Researcher: The target is a SUKH-3 domain-containing protein from a Clostridiaceae bacterium: MNQNTINRLLYAGWHHNRKININSIKQKYNQIGLEMPNNVEQFLIEFGMIKIDAPDKKYYDVDFNPFKAIGDYFDSDYFRECLIEYGVNDMVYPIGEARQSNLIVLMTEQNVFYCFTDGCLVKVGDCIEDMLDCLVGECRKEEIILN

The starting binder is an antibody Fv: VH: EVQLVESGGGLIQPGGSLRLSCAASGLTIRHHAMSWVRQAPGKGLEWVSVIRSRDLTYYADSVKGRFTISRDNSKNTLYLQMNSLRAEDTAVYYCARGFDFFDSWGQGTLVTVSS VL: DIQMTQSPSSLSASVGDRVTITCQASQDIFIDLNWYQQKPGKAPKLLIYDADNLYTGVPSRFSGSGSGTDFTFTISSLQPEDIATYYCQQSDNYPKTFGQGTRLEIK

Co-folded model of the target and the binder:
């Protein structure tokens, strides 16, 4: 990870051995018909409920809050239908929001990370570190997926 | 290939109503933000309205309360209901895909509001 | 509303010239600025999004730069098919607003 990424995570309350209780998040997933995969569970134990504020326009905010990502609107059939248009057939799991709640952050069972809104699909990492460098450090360029 | 085809333009008197349609092929409008953008003759572009996921809608101040954006997903068609039309609404109306940037456009349909 | 001011309103240039068009926002819009080309009687075509990203299929002679309030659009070597009106558009906030346009002609 880039040092700016690490610094912003530390400032937001992350540390290398962070673990949180995610039982309420798992219950929320079950309520919407999702069963949390192990890799999503491990991600949320370490990074869940961290909000990285962007007090100026140089950086965008990221909020790893699955409750906000799910909200009242989450529809897994809708997201699957959208992602299939782009050739992404994997199941996706909501882990947070980015850019002032304009983008939902999605994670697959294979540690691939996307941001999505309204037909705009962006790949932001193939591993946790690349995703964090992209969304938090803003030192790795995202990949817009065009259909 | 994405294709957007507008229809429903014409000549209407001030105070009248008109409904524009935008038939889409090569994309599923349910999955995309869809916008209307207009251009008065000889003038620049003006964003009019967008319908986003879960049917969230936004409007330019100049049309709020008079225009309604909607879509029929079973017909893959976007609509713009225009009420209380004014002379300044005279423009070519484009249907476009997007909310931030507009990467697919129709050919437009002309609306003329004149006595 | 965020006002977008383009300069110049029109210009003429020769084939092979470097052409520069500027766009100024009435407030800080970060990089949320797009550029469009519109040929007479045709719909606009997206060229550049988010200040400096070339849209798929757009020739590399087109480029953009800037952040904050001041943005620049450049054609590195003008071609005859580049005769058009060019528009900037901000996407930072609703309503999404366009510049008044710059008409480009070949001498």

Where does it sit?

Modeller: The heavy loops meet the target's helical Y78, E81 and E85, plus T117 and D118. The light chain reaches target K57, Y60 and I144. Numbering is sequential along each chain, and residues not marked heavy or light are the target's. All structures and outcomes here are predictions, untested by experiment.

Researcher: Heavy R30, in CDR-H1, lies against Y78 and salt-bridges E81; light framework Y49 rests on I144. Is heavy R30T with light Y49L an upgrade?

Modeller: No, it's a predicted downgrade. Heavy T30 keeps only a backbone hydrogen bond to Y78, and light L49 just grazes I144. Both are probably too short.

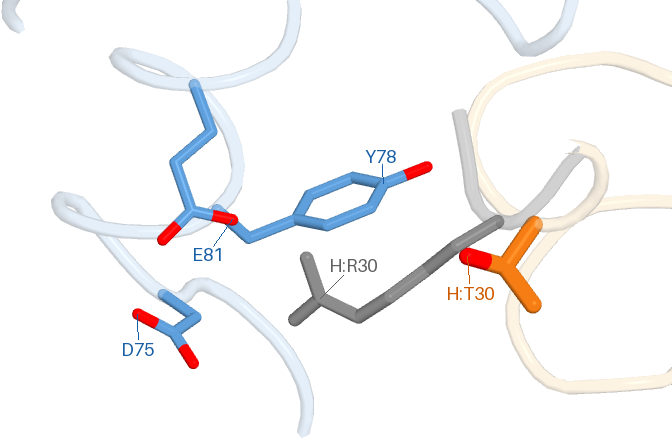
Heavy R30T near Y78 and E81, with old side chains gray, new ones orange and target residues blue. These views use one predicted model apiece and draw its polar contacts as dashes; the text follows the consensus of the predictions, so the two can differ.

Researcher: Heavy H32 hydrogen-bonds to E85 and touches G119. Would heavy H32E with heavy R30K bind weaker or stronger?

Modeller: Much weaker, most likely. No reliable pose emerges. Glutamate may repel E85, though the lysine could also contribute.

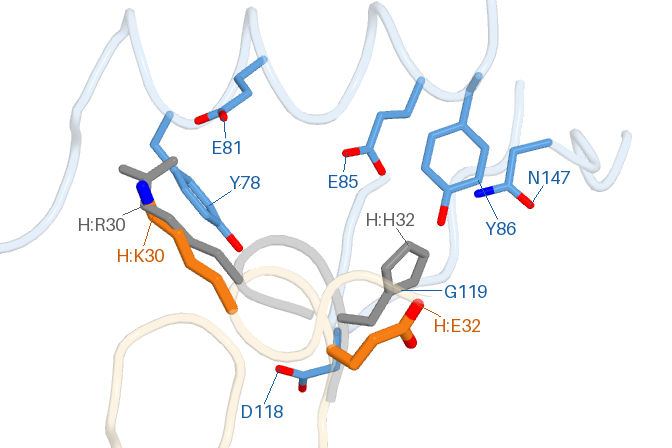
Heavy R30K and H32E near Y78, E81 and E85.

Researcher: Heavy R54 contacts Y73 and hydrogen-bonds to its backbone; heavy R97 brushes N147. Following heavy R54T and R97N, how does binding compare?

Modeller: It's predicted to be worse. The placement is uncertain, and either lost arginine could be responsible.

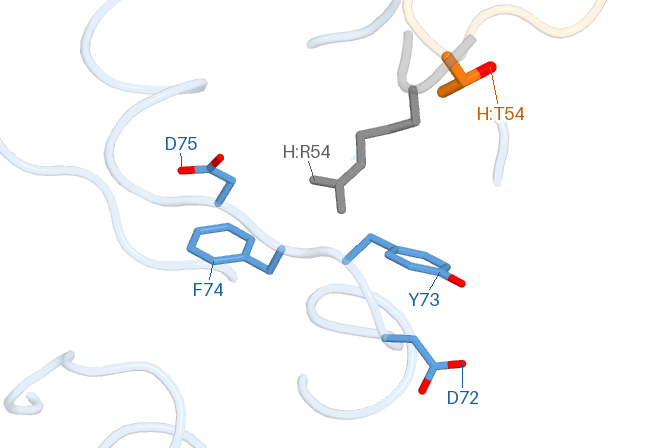
Heavy R54T near Y73.

Researcher: Heavy H31 nestles against Y78 and C82, hydrogen-bonding to E81 and E85. Light D92 salt-bridges K57. Does heavy H31R with light D92S destabilize the association?

Modeller: Yes, greatly, in the prediction, leaving no dependable pose. Arginine may not fit the histidine's niche, and serine gives up a charge pair.

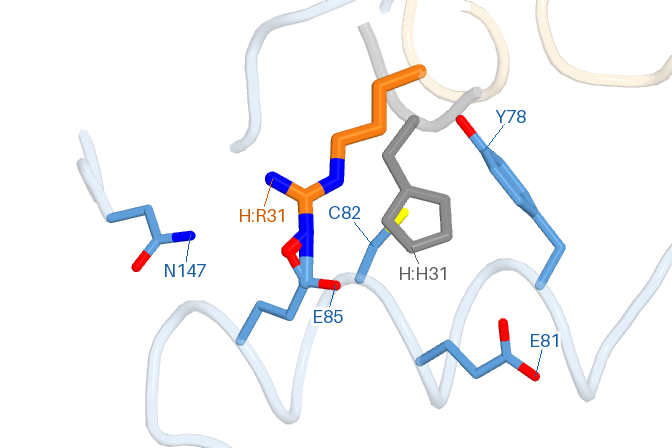
Heavy H31R near Y78, E81, C82 and E85.

Researcher: Light N53 hydrogen-bonds to K141, near light Y49 on I144. Is light Y49R with N53E an upgrade?

Modeller: No, a computed downgrade, with the geometry unresolved. Glutamate might suit K141, but arginine seems a poor partner for hydrophobic I144.

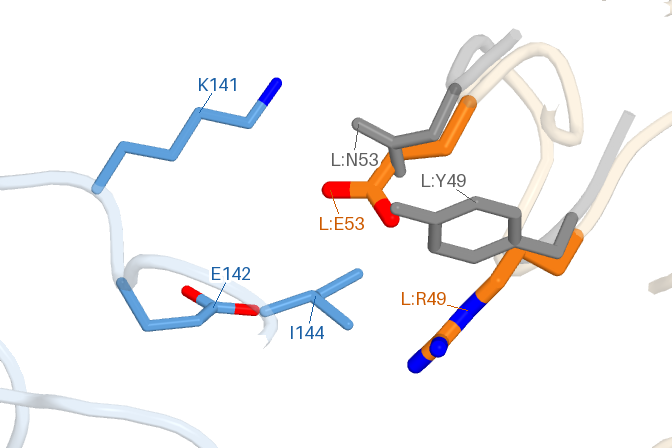
Light N53E and Y49R near K141 and I144.

Researcher: In CDR-L1, light D28 skims K57 and light D32 hydrogen-bonds to Y60. Would light D28I with D32N bind weaker or stronger?

Modeller: Far weaker, most likely. The pose is unclear, but removing two negative charges near a basic patch could be the cause.

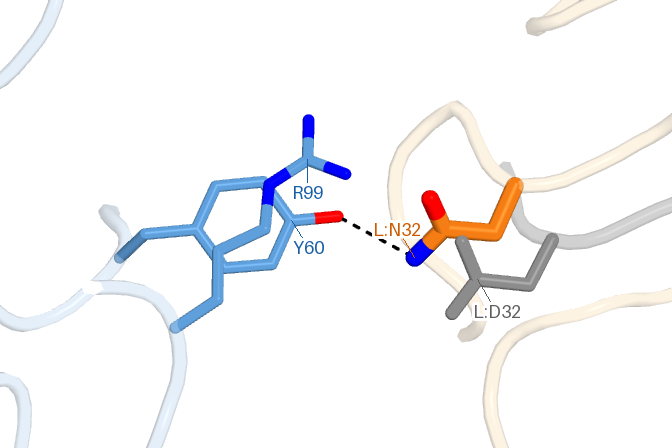
Light D32N near Y60 and R99.

Researcher: Light F30 lies against K57, K58 and Y60, while heavy R54 holds Y73. Following light F30Y and heavy R54G, how does binding compare?

Modeller: It's predicted to be better, making this the best design so far. Light Y30 keeps the packing, adds Y59, and hydrogen-bonds to E138 and the K58 backbone. Light D52 gains a salt bridge to K141. Heavy G54 makes no lasting contact, and heavy H31 loses its bond to E81. The added hydroxyl plausibly helps, but neither replacement is tried alone.

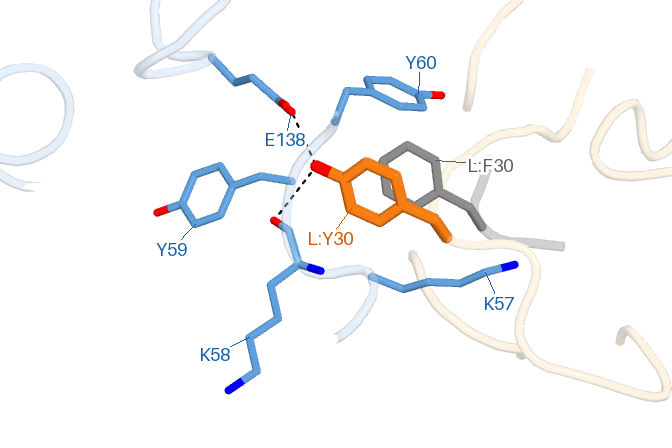
Light F30Y near K58, Y60 and E138.

Researcher: With both carried forward, heavy R30 still pairs with E81, and light I31 touches Y60. Does heavy R30W with light I31F destabilize the association?

Modeller: Yes, severely, by prediction, and no clear pose results. Tryptophan cannot form the salt bridge, and either ring might crowd the interface.

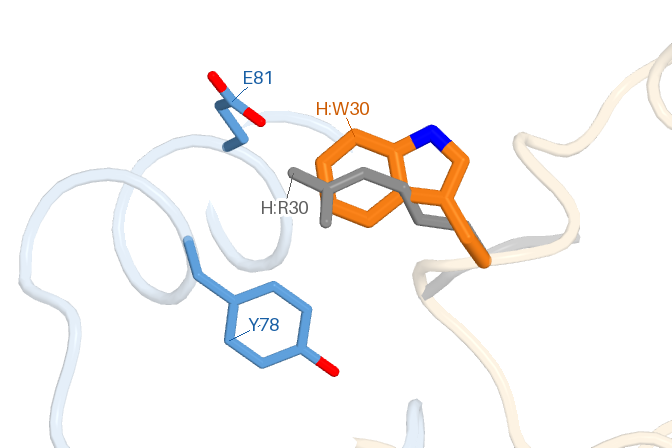
Heavy R30W near Y78 and E81.

Researcher: Heavy R52, in CDR-H2, salt-bridges D118 and hydrogen-bonds to T117; light N53 still bonds to K141. Is heavy R52F with light N53Q an upgrade?

Modeller: No, a large predicted downgrade, without a trustworthy pose. I suspect phenylalanine, which can supply neither polar interaction.

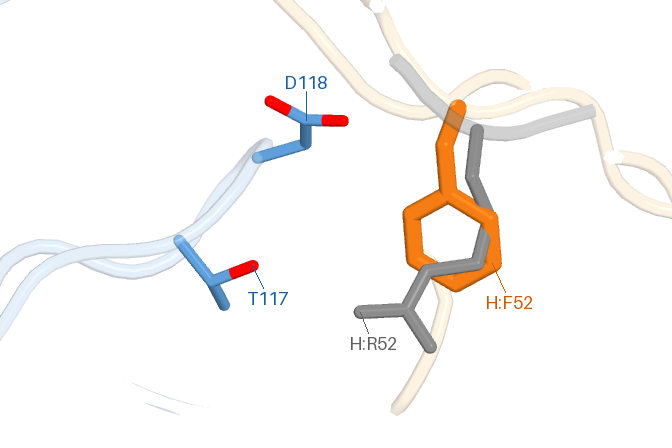
Heavy R52F near T117 and D118.

Researcher: Light I29 only brushes K57, while light Y30 spans K57 to Y60 and bonds to E138. Would light I29V with Y30T bind weaker or stronger?

Modeller: Much weaker, most likely. The arrangement is uncertain, but threonine probably cannot cover what the ring covers.

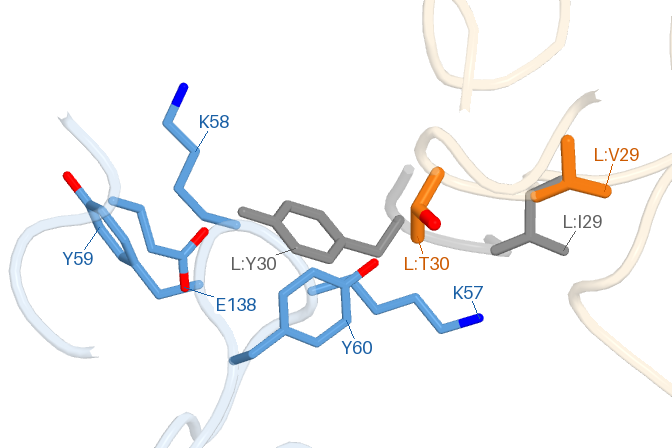
Light Y30T and I29V near K57, Y60 and E138.

Researcher: Heavy T28 bonds to E85 through its backbone, and heavy S53 bonds to D118 through backbone and side chain. Following heavy T28Y and S53I, how does binding compare?

Modeller: It's predicted to be far worse, with no settled pose. Isoleucine's branched, nonpolar side chain may sit badly beside D118, though the tyrosine could be at fault.

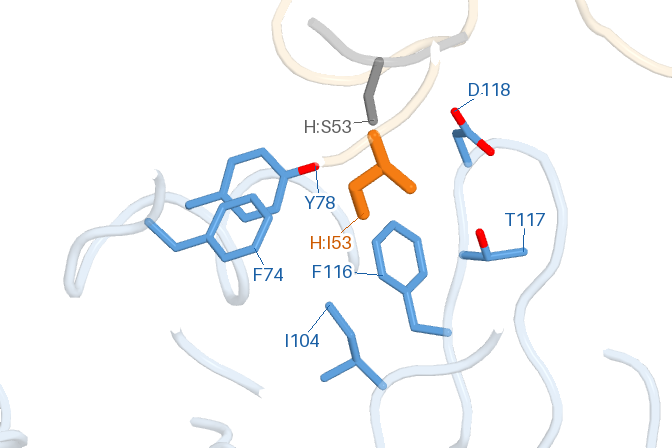
Heavy S53I near Y78, T117 and D118.

Researcher: Heavy F99, in CDR-H3, rests on T117, and light Y30 bonds to K58 and E138. Does heavy F99Q with light Y30M destabilize the association?

Modeller: Yes, it's expected to be much less stable. Heavy Q99 hydrogen-bonds to T117 and heavy H31 regains E81, but light M30 loses both hydrogen bonds and touches only K57, Y59 and Y60. Light D28 leaves K57 too. The gains apparently cannot offset losing two rings.

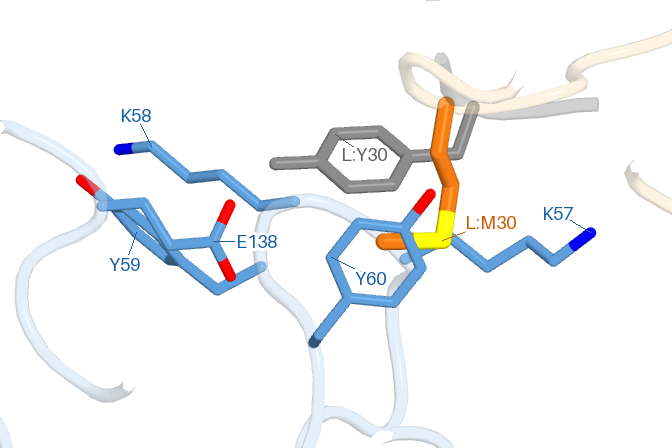
Light Y30M near K58, Y60 and E138.

Researcher: Heavy R52 holds T117 and D118, and light D32 holds Y60. Is heavy R52K with light D32K an upgrade?

Modeller: No, it's a steep predicted downgrade, and the pose is unreliable. Lysine may not bridge two partners as arginine does, and the light chain's charge reversal may repel nearby R99.

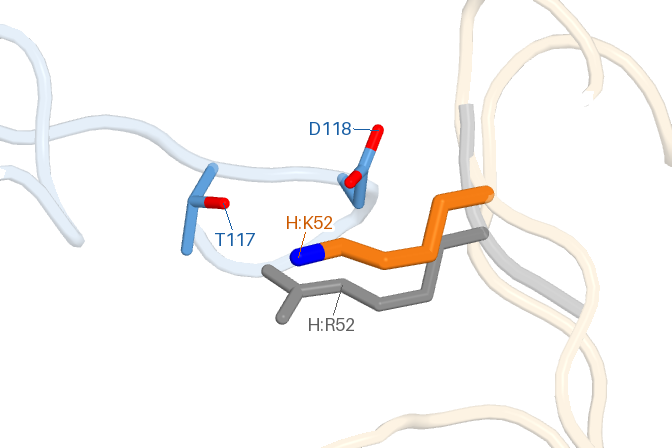
Heavy R52K near T117 and D118.

Researcher: Heavy H32 bonds to E85 and now also touches Y86; light Y49 remains on I144. Would heavy H32L with light Y49M bind weaker or stronger?

Modeller: Far weaker, most likely, with no convincing placement. Leucine cannot hydrogen-bond to E85, and methionine may cover I144 less well.

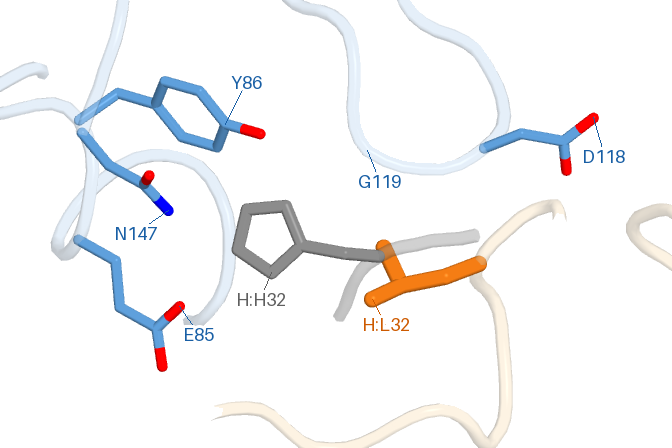
Heavy H32L near E85, Y86 and G119.

Researcher: Heavy S53 bonds to D118, while light K96, in CDR-L3, has no regular target contact. Following heavy S53R and light K96W, how does binding compare?

Modeller: It's predicted to be better, and this becomes the best design so far. Heavy R53 keeps the backbone bond to D118, bonds to T117 and reaches Y78 and I104. The pose shifts: heavy D100 pairs with R99 and heavy H31 regains E81, while heavy T28 and R97 lose bonds to E85 and N147. Arginine's length and polarity probably suit this spot, though light W96, still off the target, could act indirectly.

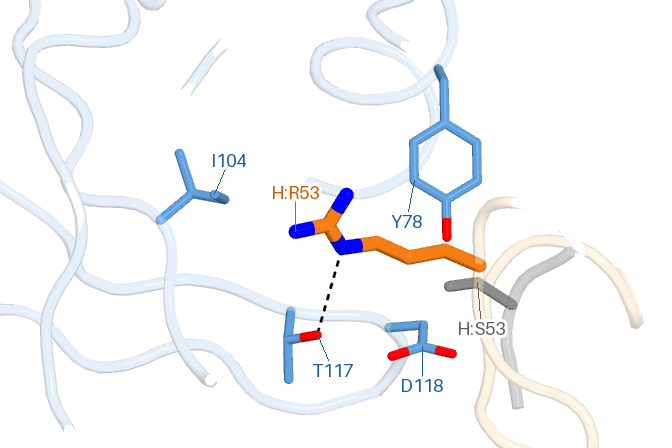
Heavy S53R near Y78, I104, T117 and D118.

Researcher: In that design, heavy H32 bonds to E85 and touches G119, and heavy M34 has no persistent target contact. Does heavy H32Y with M34I destabilize the association?

Modeller: No, it's predicted to become more stable, so both are kept. Heavy Y32 bonds to E85 and N147 and lies against E85 and G119. Light D28 gains contact with K57, although heavy H31 loses a backbone bond to G119 and light D32 a salt bridge to R99. Tyrosine's longer reach may help; heavy I34 stays off the target but could reshape the loop.

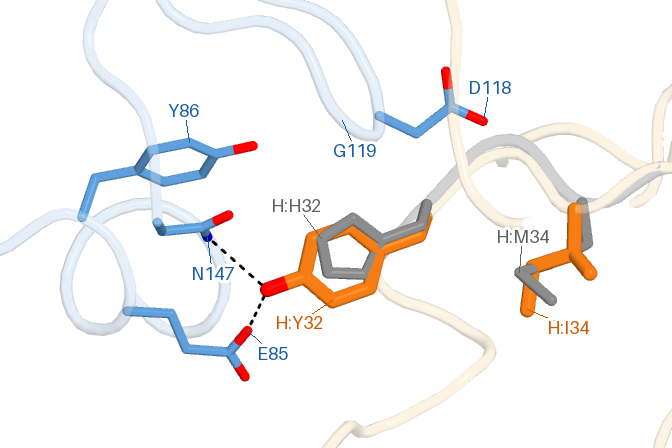
Heavy H32Y and M34I near E85, G119 and N147.

Researcher: Which design is best overall?

Modeller: This one, predicted to bind far better than the start, with a confidently modelled interface. It carries heavy H32Y, M34I, S53R and R54G, and light F30Y and K96W: VH: EVQLVESGGGLIQPGGSLRLSCAASGLTIRHYAISWVRQAPGKGLEWVSVIRRGDLTYYADSVKGRFTISRDNSKNTLYLQMNSLRAEDTAVYYCARGFDFFDSWGQGTLVTVSS VL: DIQMTQSPSSLSASVGDRVTITCQASQDIYIDLNWYQQKPGKAPKLLIYDADNLYTGVPSRFSGSGSGTDFTFTISSLQPEDIATYYCQQSDNYPWTFGQGTRLEIK

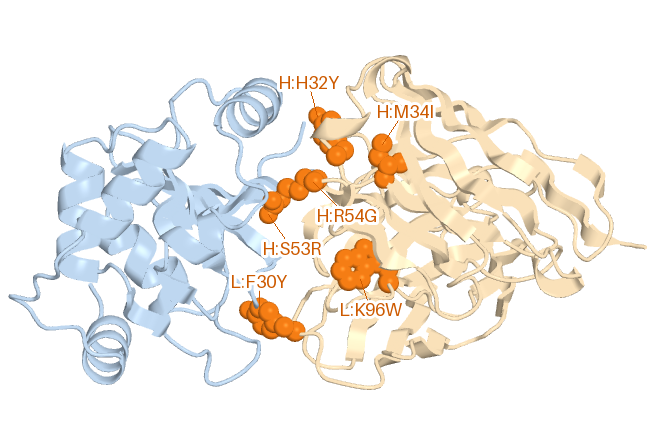
The final complex, target pale blue and binder pale orange, with changed side chains as orange spheres.

Researcher: What does this target want from a binder?

Modeller: The predictions favor positive charge and hydrogen-bond donors facing its acidic patches: heavy R30, H31 and Y32 at E81 and E85, and heavy R52 and R53 at T117 and D118. Its basic residues prefer aspartates: light D92 at K57, light D32 at R140 and heavy D100 at R99. Aromatic rings supply packing, with light Y30 on K57 and K58, light Y49 on I144 and L146, and heavy F99 on T117.

They disfavor losing those rings or charges, or putting acidic or nonpolar side chains at heavy position 32 and nonpolar ones at heavy 52 or 53. Because replacements come in pairs, each individual preference remains an inference.